# Nanobody variants against an Hpt domain-containing protein

The target was the Hpt domain-containing protein of *Rhabdonatronobacter sediminivivens*.

Target sequence: METSGNHSDEPGFCRESLEEFVSVMGEARASEWLDALAERLSSAFEDRNGDPSEIRNMAHSTVSRAGTLGFMELANRCAKLEQAITRRRNYVEELEDVRDEARRVMNVLSRLRVDLKREMRPDDD

Starting nanobody, numbered sequentially: EVQLVESGGGLVQPGGSLRLSCTASGMIDIIRSMGWYRQAPGNQRELAATIGLLGRITYADSVKGRFTISRDKNTVYLQMNSLKPEDTAVYYCHLYELDLGAEYEDYWGQGTQVTVSS

Structure prediction before any mutation:
Amino acid sequence: METSGNHSDEPGFCRESLEEFVSVMGEARASEWLDALAERLSSAFEDRNGDPSEIRNMAHSTVSRAGTLGFMELANRCAKLEQAITRRRNYVEELEDVRDEARRVMNVLSRLRVDLKREMRPDDD
Amino acid sequence: EVQLVESGGGLVQPGGSLRLSCTASGMIDIIRSMGWYRQAPGNQRELAATIGLLGRITYADSVKGRFTISRDKNTVYLQMNSLKPEDTAVYYCHLYELDLGAEYEDYWGQGTQVTVSS
């Protein structure tokens, strides 16, 4: 599968994954998944002192959804966080990495949500 | 940097057909939409057709039923049938990107001339 065109740094986003998901699942389902990811990221991972088991579960569930929607850097960081917790290692750095990327992705999703809302409405106004 | 390369323009008689293509290359994050705008001499650039991220297609009224836009990955096509002299214009490929810094960017091709004349 070809990457999106980010080249000199490892790609953080796979455009083909998002476009394939939209093509296969349709606009309503794609919008639901993007909204769900945005909602997850709005509050997830903010509590540095949160329960490690809950942090692991959030990271685990985010890997699949983020990766499917093309947010590969977020998925990779969540996978590393999950792995660190599962192996009972110090995970402070992995959590901060996830928080940083989640913030970036949330900013993108907030813009994209407006665009998706317009695409789903009848084109009369 | 994103580059758009158009092809397929030319001279045709009224009632003829042309197919434009445009391929995007470079570091592209989210393609919000791709499409075609056109500009006749003395006029402002106007939308002809766009296709968005979710596949929604928008046509200008003046081309609806005669033009068909489609997209395959980084390439957008415009099939132009039943061409009229009023379709004579420079056609510009357009890509509307949402980058990972959450900023929108417009990219434009250099334009390809379409001339419909007897």

All structures and shifts in binding were computed, and none was checked by experiment.

## Glycine 52 to glutamate, leucine 53 to serine, aspartate 99 to glutamate, tyrosine 104 to leucine

Predicted affinity fell sharply from the starting design, and the mutant could not be placed reliably. Binder Leu53 had rested against target Leu18 and Leu112, while binder Tyr104 had hydrogen-bonded to target Arg111 and Asp115. Losing either set of contacts may have hurt.

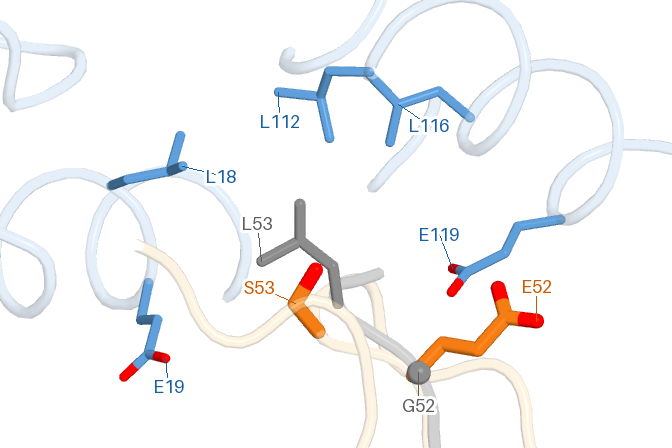
Leucine 53 to serine and glycine 52 to glutamate on the earlier pose, near target Leu18 and Glu119 (old side chains gray, new orange, target blue). In every panel, a dashed line is a polar contact in that particular model; some don't hold up in repeat predictions, and the text doesn't count them.

## Methionine 27 to asparagine, arginine 32 to phenylalanine, arginine 56 to histidine, alanine 102 to aspartate

This set was predicted to be very damaging, with no dependable binding mode. It removed binder Arg32's salt bridges to target Asp115 and Glu119 and put a charge where binder Ala102 had met target Val108. Either could have contributed.

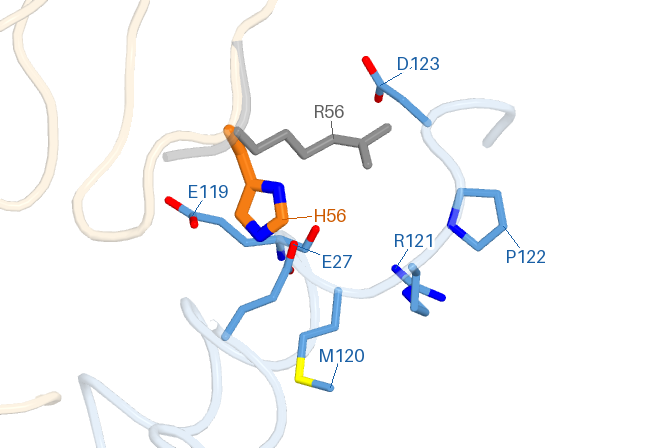
Arginine 56 to histidine, overlaid on the earlier pose near target Glu119.

## Aspartate 29 to leucine, arginine 32 to tyrosine, leucine 53 to phenylalanine, tyrosine 104 to lysine

These changes were expected to reduce affinity greatly. The complex was uncertain, but the Arg32 salt bridges could no longer form, and binder Lys104 may have been repelled by target Arg111.

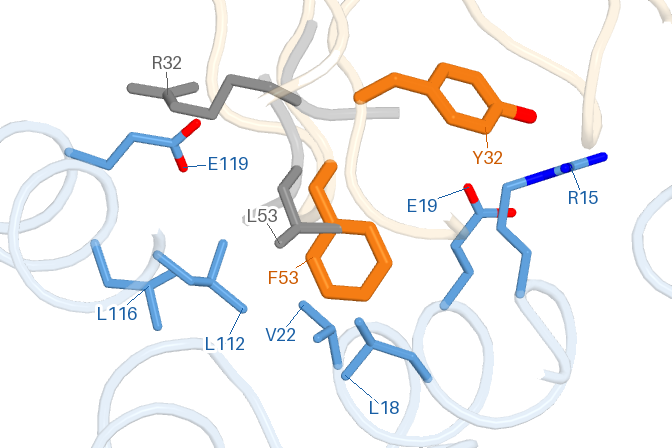
Leucine 53 to phenylalanine and arginine 32 to tyrosine on the earlier pose, near target Leu18 and Glu119.

## Leucine 53 to phenylalanine

Alone, this change lowered predicted affinity steeply and left no reliable pose. In the starting loop, the rigid ring may not have fitted where leucine had met target Leu18 and Leu112.

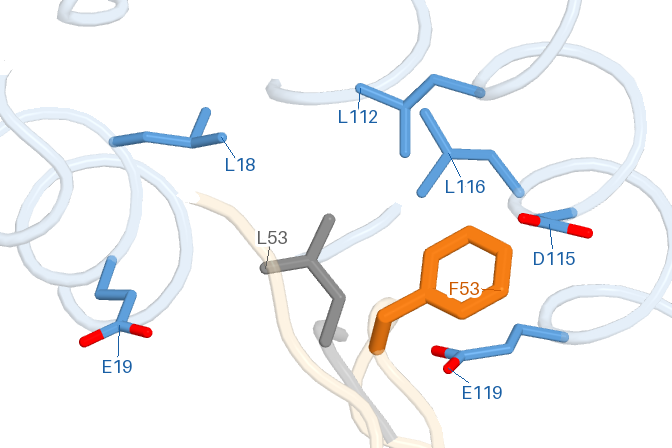
Leucine 53 to phenylalanine on the earlier pose, beside target Leu18 and Leu112.

## Leucine 53 to tryptophan, leucine 98 to tryptophan, alanine 102 to glutamate

A large loss of affinity was predicted, without a trustworthy structure. Both binder leucines had touched target Leu112, so two tryptophans may have crowded that patch.

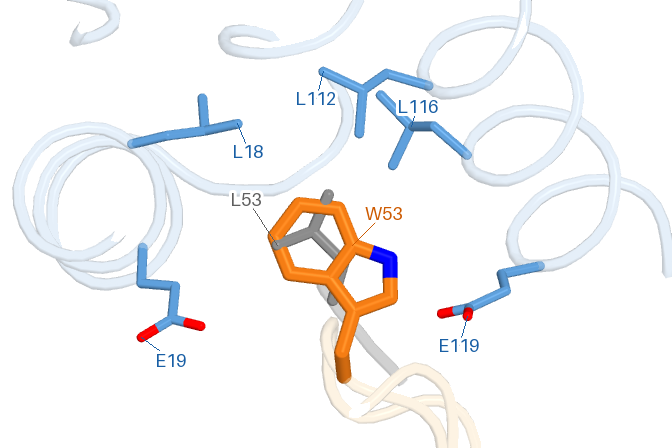
Leucine 53 to tryptophan, with target Leu18 and Leu112.

## Glycine 26 to glutamine, isoleucine 31 to threonine, leucine 54 to glutamate, tyrosine 104 to leucine

Predicted affinity dropped far below the start, and placement was uncertain. Binder Leu54 had lain against target Val22, Glu27 and Leu116, a greasy, partly acidic site that probably disfavored glutamate. Binder Tyr104's hydroxyl was also gone.

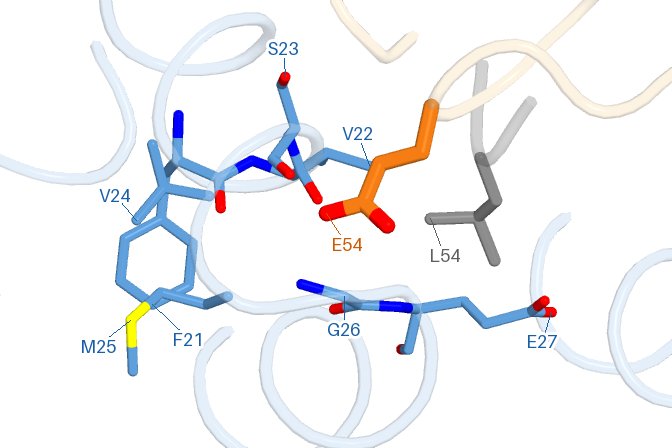
Leucine 54 to glutamate on the earlier pose, near target Val22 and Glu27.

## Leucine 53 to phenylalanine, leucine 54 to tyrosine, arginine 56 to lysine, glycine 101 to asparagine

This mutant was expected to enhance affinity greatly and became the best design so far, with all four changes carried forward. Binder Phe53 kept target Leu18 and traded Leu112 for Val22 and Leu116. Binder Tyr54 retained leucine's partners and added target Glu119 and Met120. The backbone of binder residues 53 to 56 now hydrogen-bonded to Glu119, whereas Asn101 only grazed target Arg104.

Phe53 had been damaging alone, so its neighbors probably helped the loop settle differently. No single change could be credited.

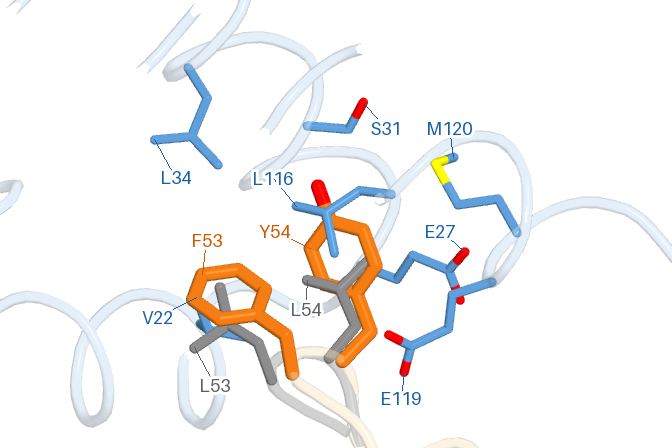
Leucine 54 to tyrosine and leucine 53 to phenylalanine, with target Val22, Leu116 and Glu119.

## Tyrosine 96 to arginine

Predicted affinity increased, and the change was kept. Neither side chain made lasting contact with the target. Elsewhere, binder Phe53 gained target Leu112 while binder Ile30 lost it, and some contacts with target Glu119 disappeared. These shifts did not explain the gain.

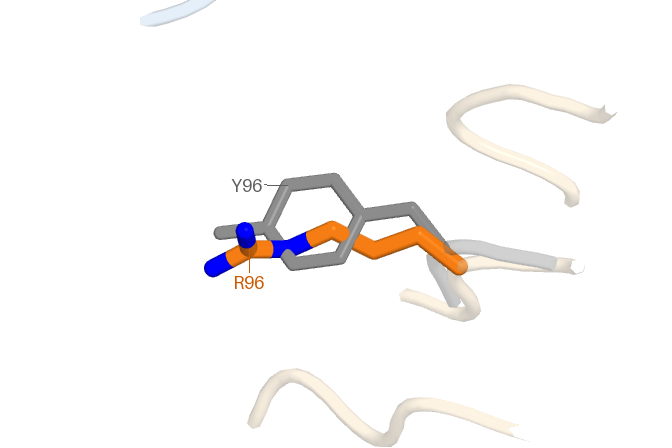
Tyrosine 96 to arginine, with no target residue close enough to draw.

## Isoleucine 28 to leucine, isoleucine 31 to valine, glycine 52 to leucine, aspartate 99 to glutamine

Against the best design so far, this set was predicted to be severely damaging, and no convincing complex emerged. Both isoleucines had leaned on target Arg15. Replacing binder Gly52 may also have distorted the loop facing target Glu119.

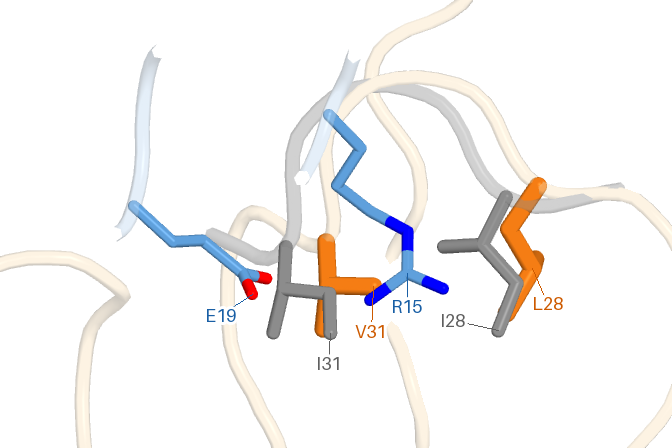
Isoleucine 31 to valine and isoleucine 28 to leucine, with target Arg15 and Glu19.

## Aspartate 29 to proline, glycine 52 to glutamine, leucine 98 to isoleucine, tyrosine 104 to phenylalanine

Predicted affinity decreased greatly, leaving the pose unresolved. Phenylalanine lacked the hydroxyl for bonding to target Asp115, and proline may have disturbed the backbone hydrogen bond from binder position 29 to target Arg15.

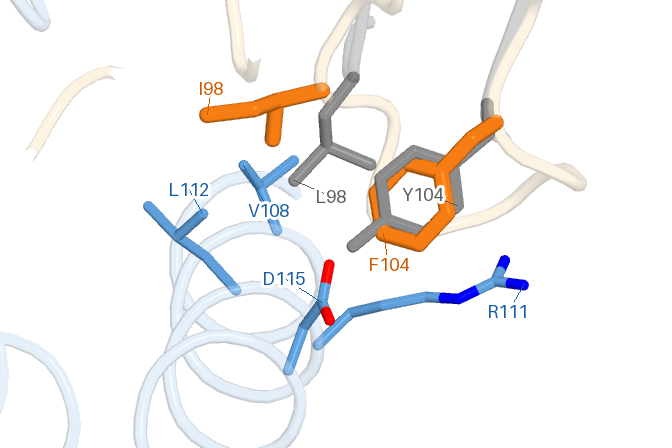
Leucine 98 to isoleucine and tyrosine 104 to phenylalanine on the earlier pose, near target Val108 and Asp115.

## Leucine 100 to valine, alanine 102 to aspartate, tyrosine 104 to asparagine

Much weaker binding was predicted, with no reliable placement. The original residues had covered target Phe13, Val108, Arg111 and Asp115, which smaller or more polar replacements probably did less well.

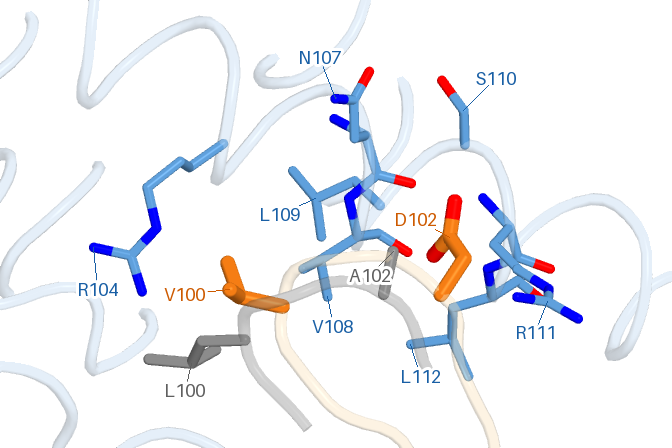
Leucine 100 to valine and alanine 102 to aspartate on the earlier pose, near target Asn107 and Val108.

## Isoleucine 28 to valine, leucine 100 to isoleucine, asparagine 101 to leucine

These changes were expected to reduce affinity sharply. Yet binder Val28 still held target Arg15, and binder Ile100 still met target Phe13. Binder Arg32 lost its salt bridge to target Glu119 and its contact with Leu116, but the contacts hardly explained so large a drop.

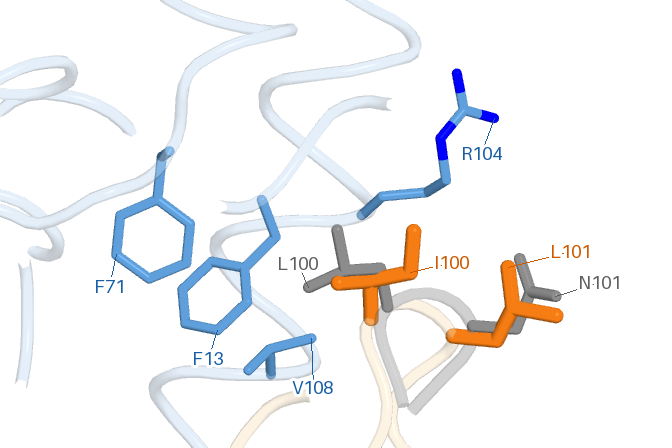
Leucine 100 to isoleucine and asparagine 101 to leucine, with target Phe13 and Arg104.

## Arginine 32 to leucine, tyrosine 54 to phenylalanine, leucine 100 to methionine

The combination was predicted to be advantageous and became the best design so far. Where leucine had touched only target Phe13, binder Met100 also reached target Phe71, Arg104 and Val108, with a backbone hydrogen bond to Arg104. Its flexible, unbranched chain plausibly suited this largely hydrophobic patch.

Binder Phe54 lost target Ser31, but the backbone of binder residues 53 to 55 regained hydrogen bonds to target Glu119. Binder Leu32 simply rested on target Asp115, so the arginine's salt bridges were dispensable in this combination.

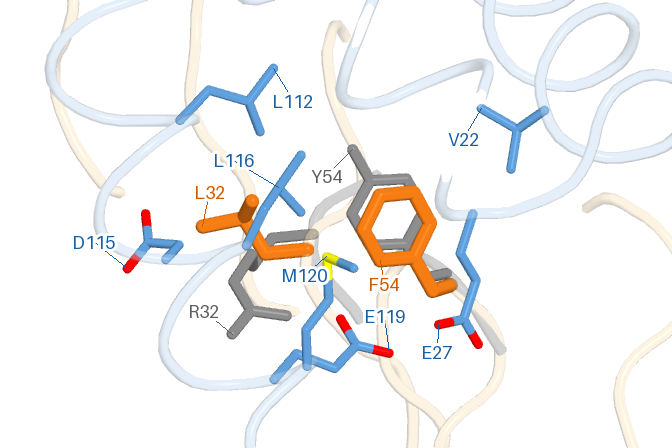
Tyrosine 54 to phenylalanine and arginine 32 to leucine, with target Val22, Asp115 and Glu119.

## Aspartate 29 to phenylalanine, phenylalanine 54 to leucine, isoleucine 57 to lysine, aspartate 99 to threonine

Predicted affinity decreased. Binder Phe29 added target Val108, but Leu54 fell short of target Val22, and binder Met100 lost target Phe13, Phe71 and Val108. The lost packing probably outweighed the gain.

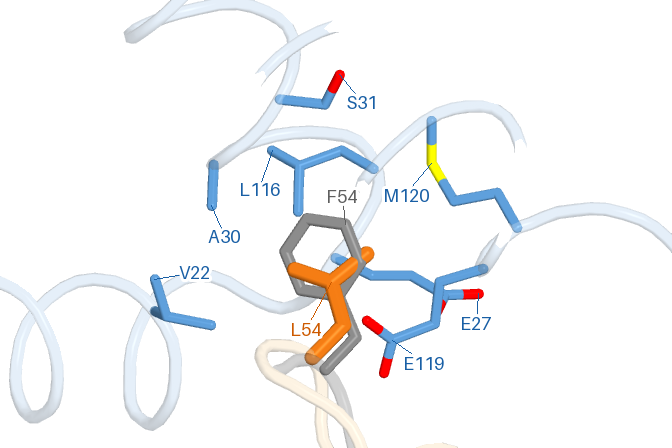
Phenylalanine 54 to leucine, with target Val22 and Leu116.

## Isoleucine 28 to leucine

This change was predicted to be tolerated, without benefit, and was not kept. Both residues hydrogen-bonded to target Arg15 through their backbone, which may be why the swap mattered little.

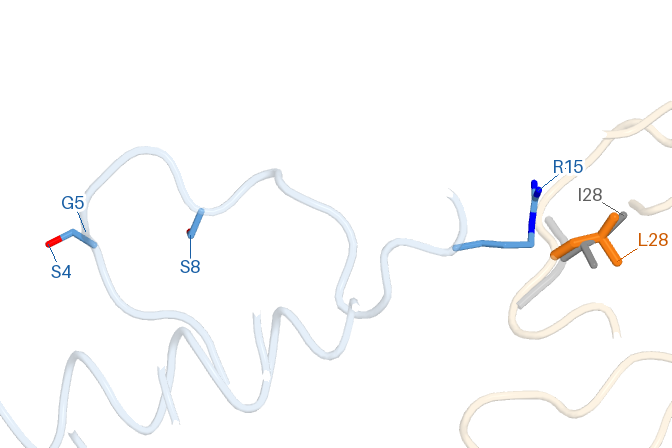
Isoleucine 28 to leucine, beside target Arg15.

## Phenylalanine 54 to tryptophan

Predicted affinity was essentially unchanged, so phenylalanine stayed. Tryptophan kept the existing contacts, reached target Ala30 and hydrogen-bonded to the backbone of target Leu116. The smaller ring apparently already captured most of what this site offered.

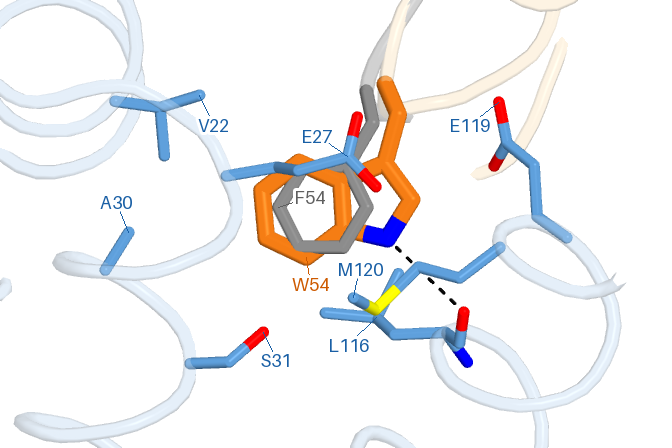
Phenylalanine 54 to tryptophan, with target Ala30 and Leu116.

## Isoleucine 28 to lysine, glycine 55 to aspartate, methionine 100 to tryptophan, tyrosine 104 to leucine

This mutant was predicted to be highly damaging and could not be positioned with confidence. Binder Lys28 and Asp55 may have met like charges at target Arg15 and Glu119, respectively. Tryptophan may also have overfilled methionine's site, and leucine could not replace tyrosine's hydrogen bond to target Asp115.

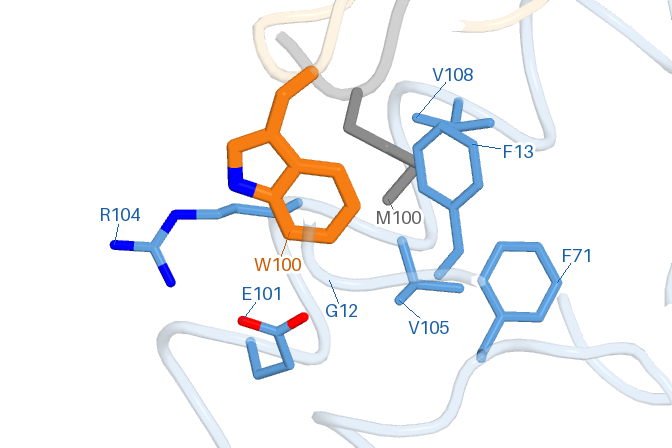
Methionine 100 to tryptophan, with target Phe13, Phe71 and Val108.

## The final design and what the target favors

The best design overall: EVQLVESGGGLVQPGGSLRLSCTASGMIDIILSMGWYRQAPGNQRELAATIGFFGKITYADSVKGRFTISRDKNTVYLQMNSLKPEDTAVYYCHLRELDMNAEYEDYWGQGTQVTVSS

It carried Leu32, Phe53, Phe54, Lys56, Arg96, Met100 and Asn101. Its interface was confidently modelled, and its predicted affinity was far above the start.

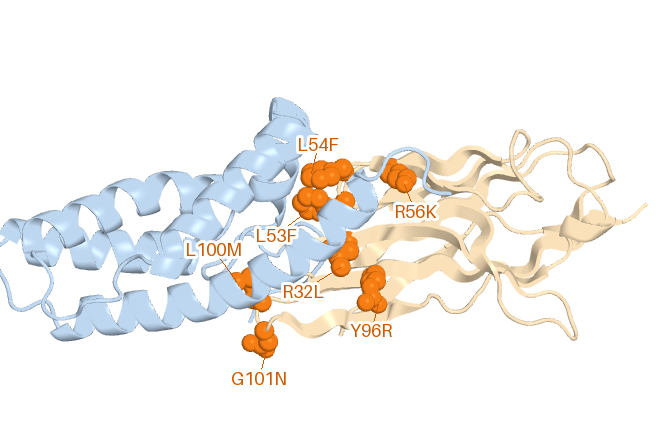
The final complex, with the target pale blue, the binder pale orange and changed side chains as orange spheres.

The predictions favored hydrophobic packing supported by backbone hydrogen bonds. Aromatic residues at binder positions 53 and 54, introduced together alongside Lys56, covered target Leu18, Val22, Leu116 and Met120 while their loop's backbone engaged Glu119. Binder Ile30, Leu98 and a flexible Met100 covered the patch around target Phe13, Val108 and Leu112. The binder backbone at 28 and 29 held target Arg15, and arginine was preferred at binder position 96 for reasons that remained unclear.

The predictions also favored keeping binder Gly52 and Ala102 small, retaining Tyr104 against target Arg111 and Asp115, and avoiding acidic residues at binder positions 54, 55 and 102, although that evidence came only from combined changes. The one change disfavored in isolation was phenylalanine at 53 in the otherwise unaltered starting design.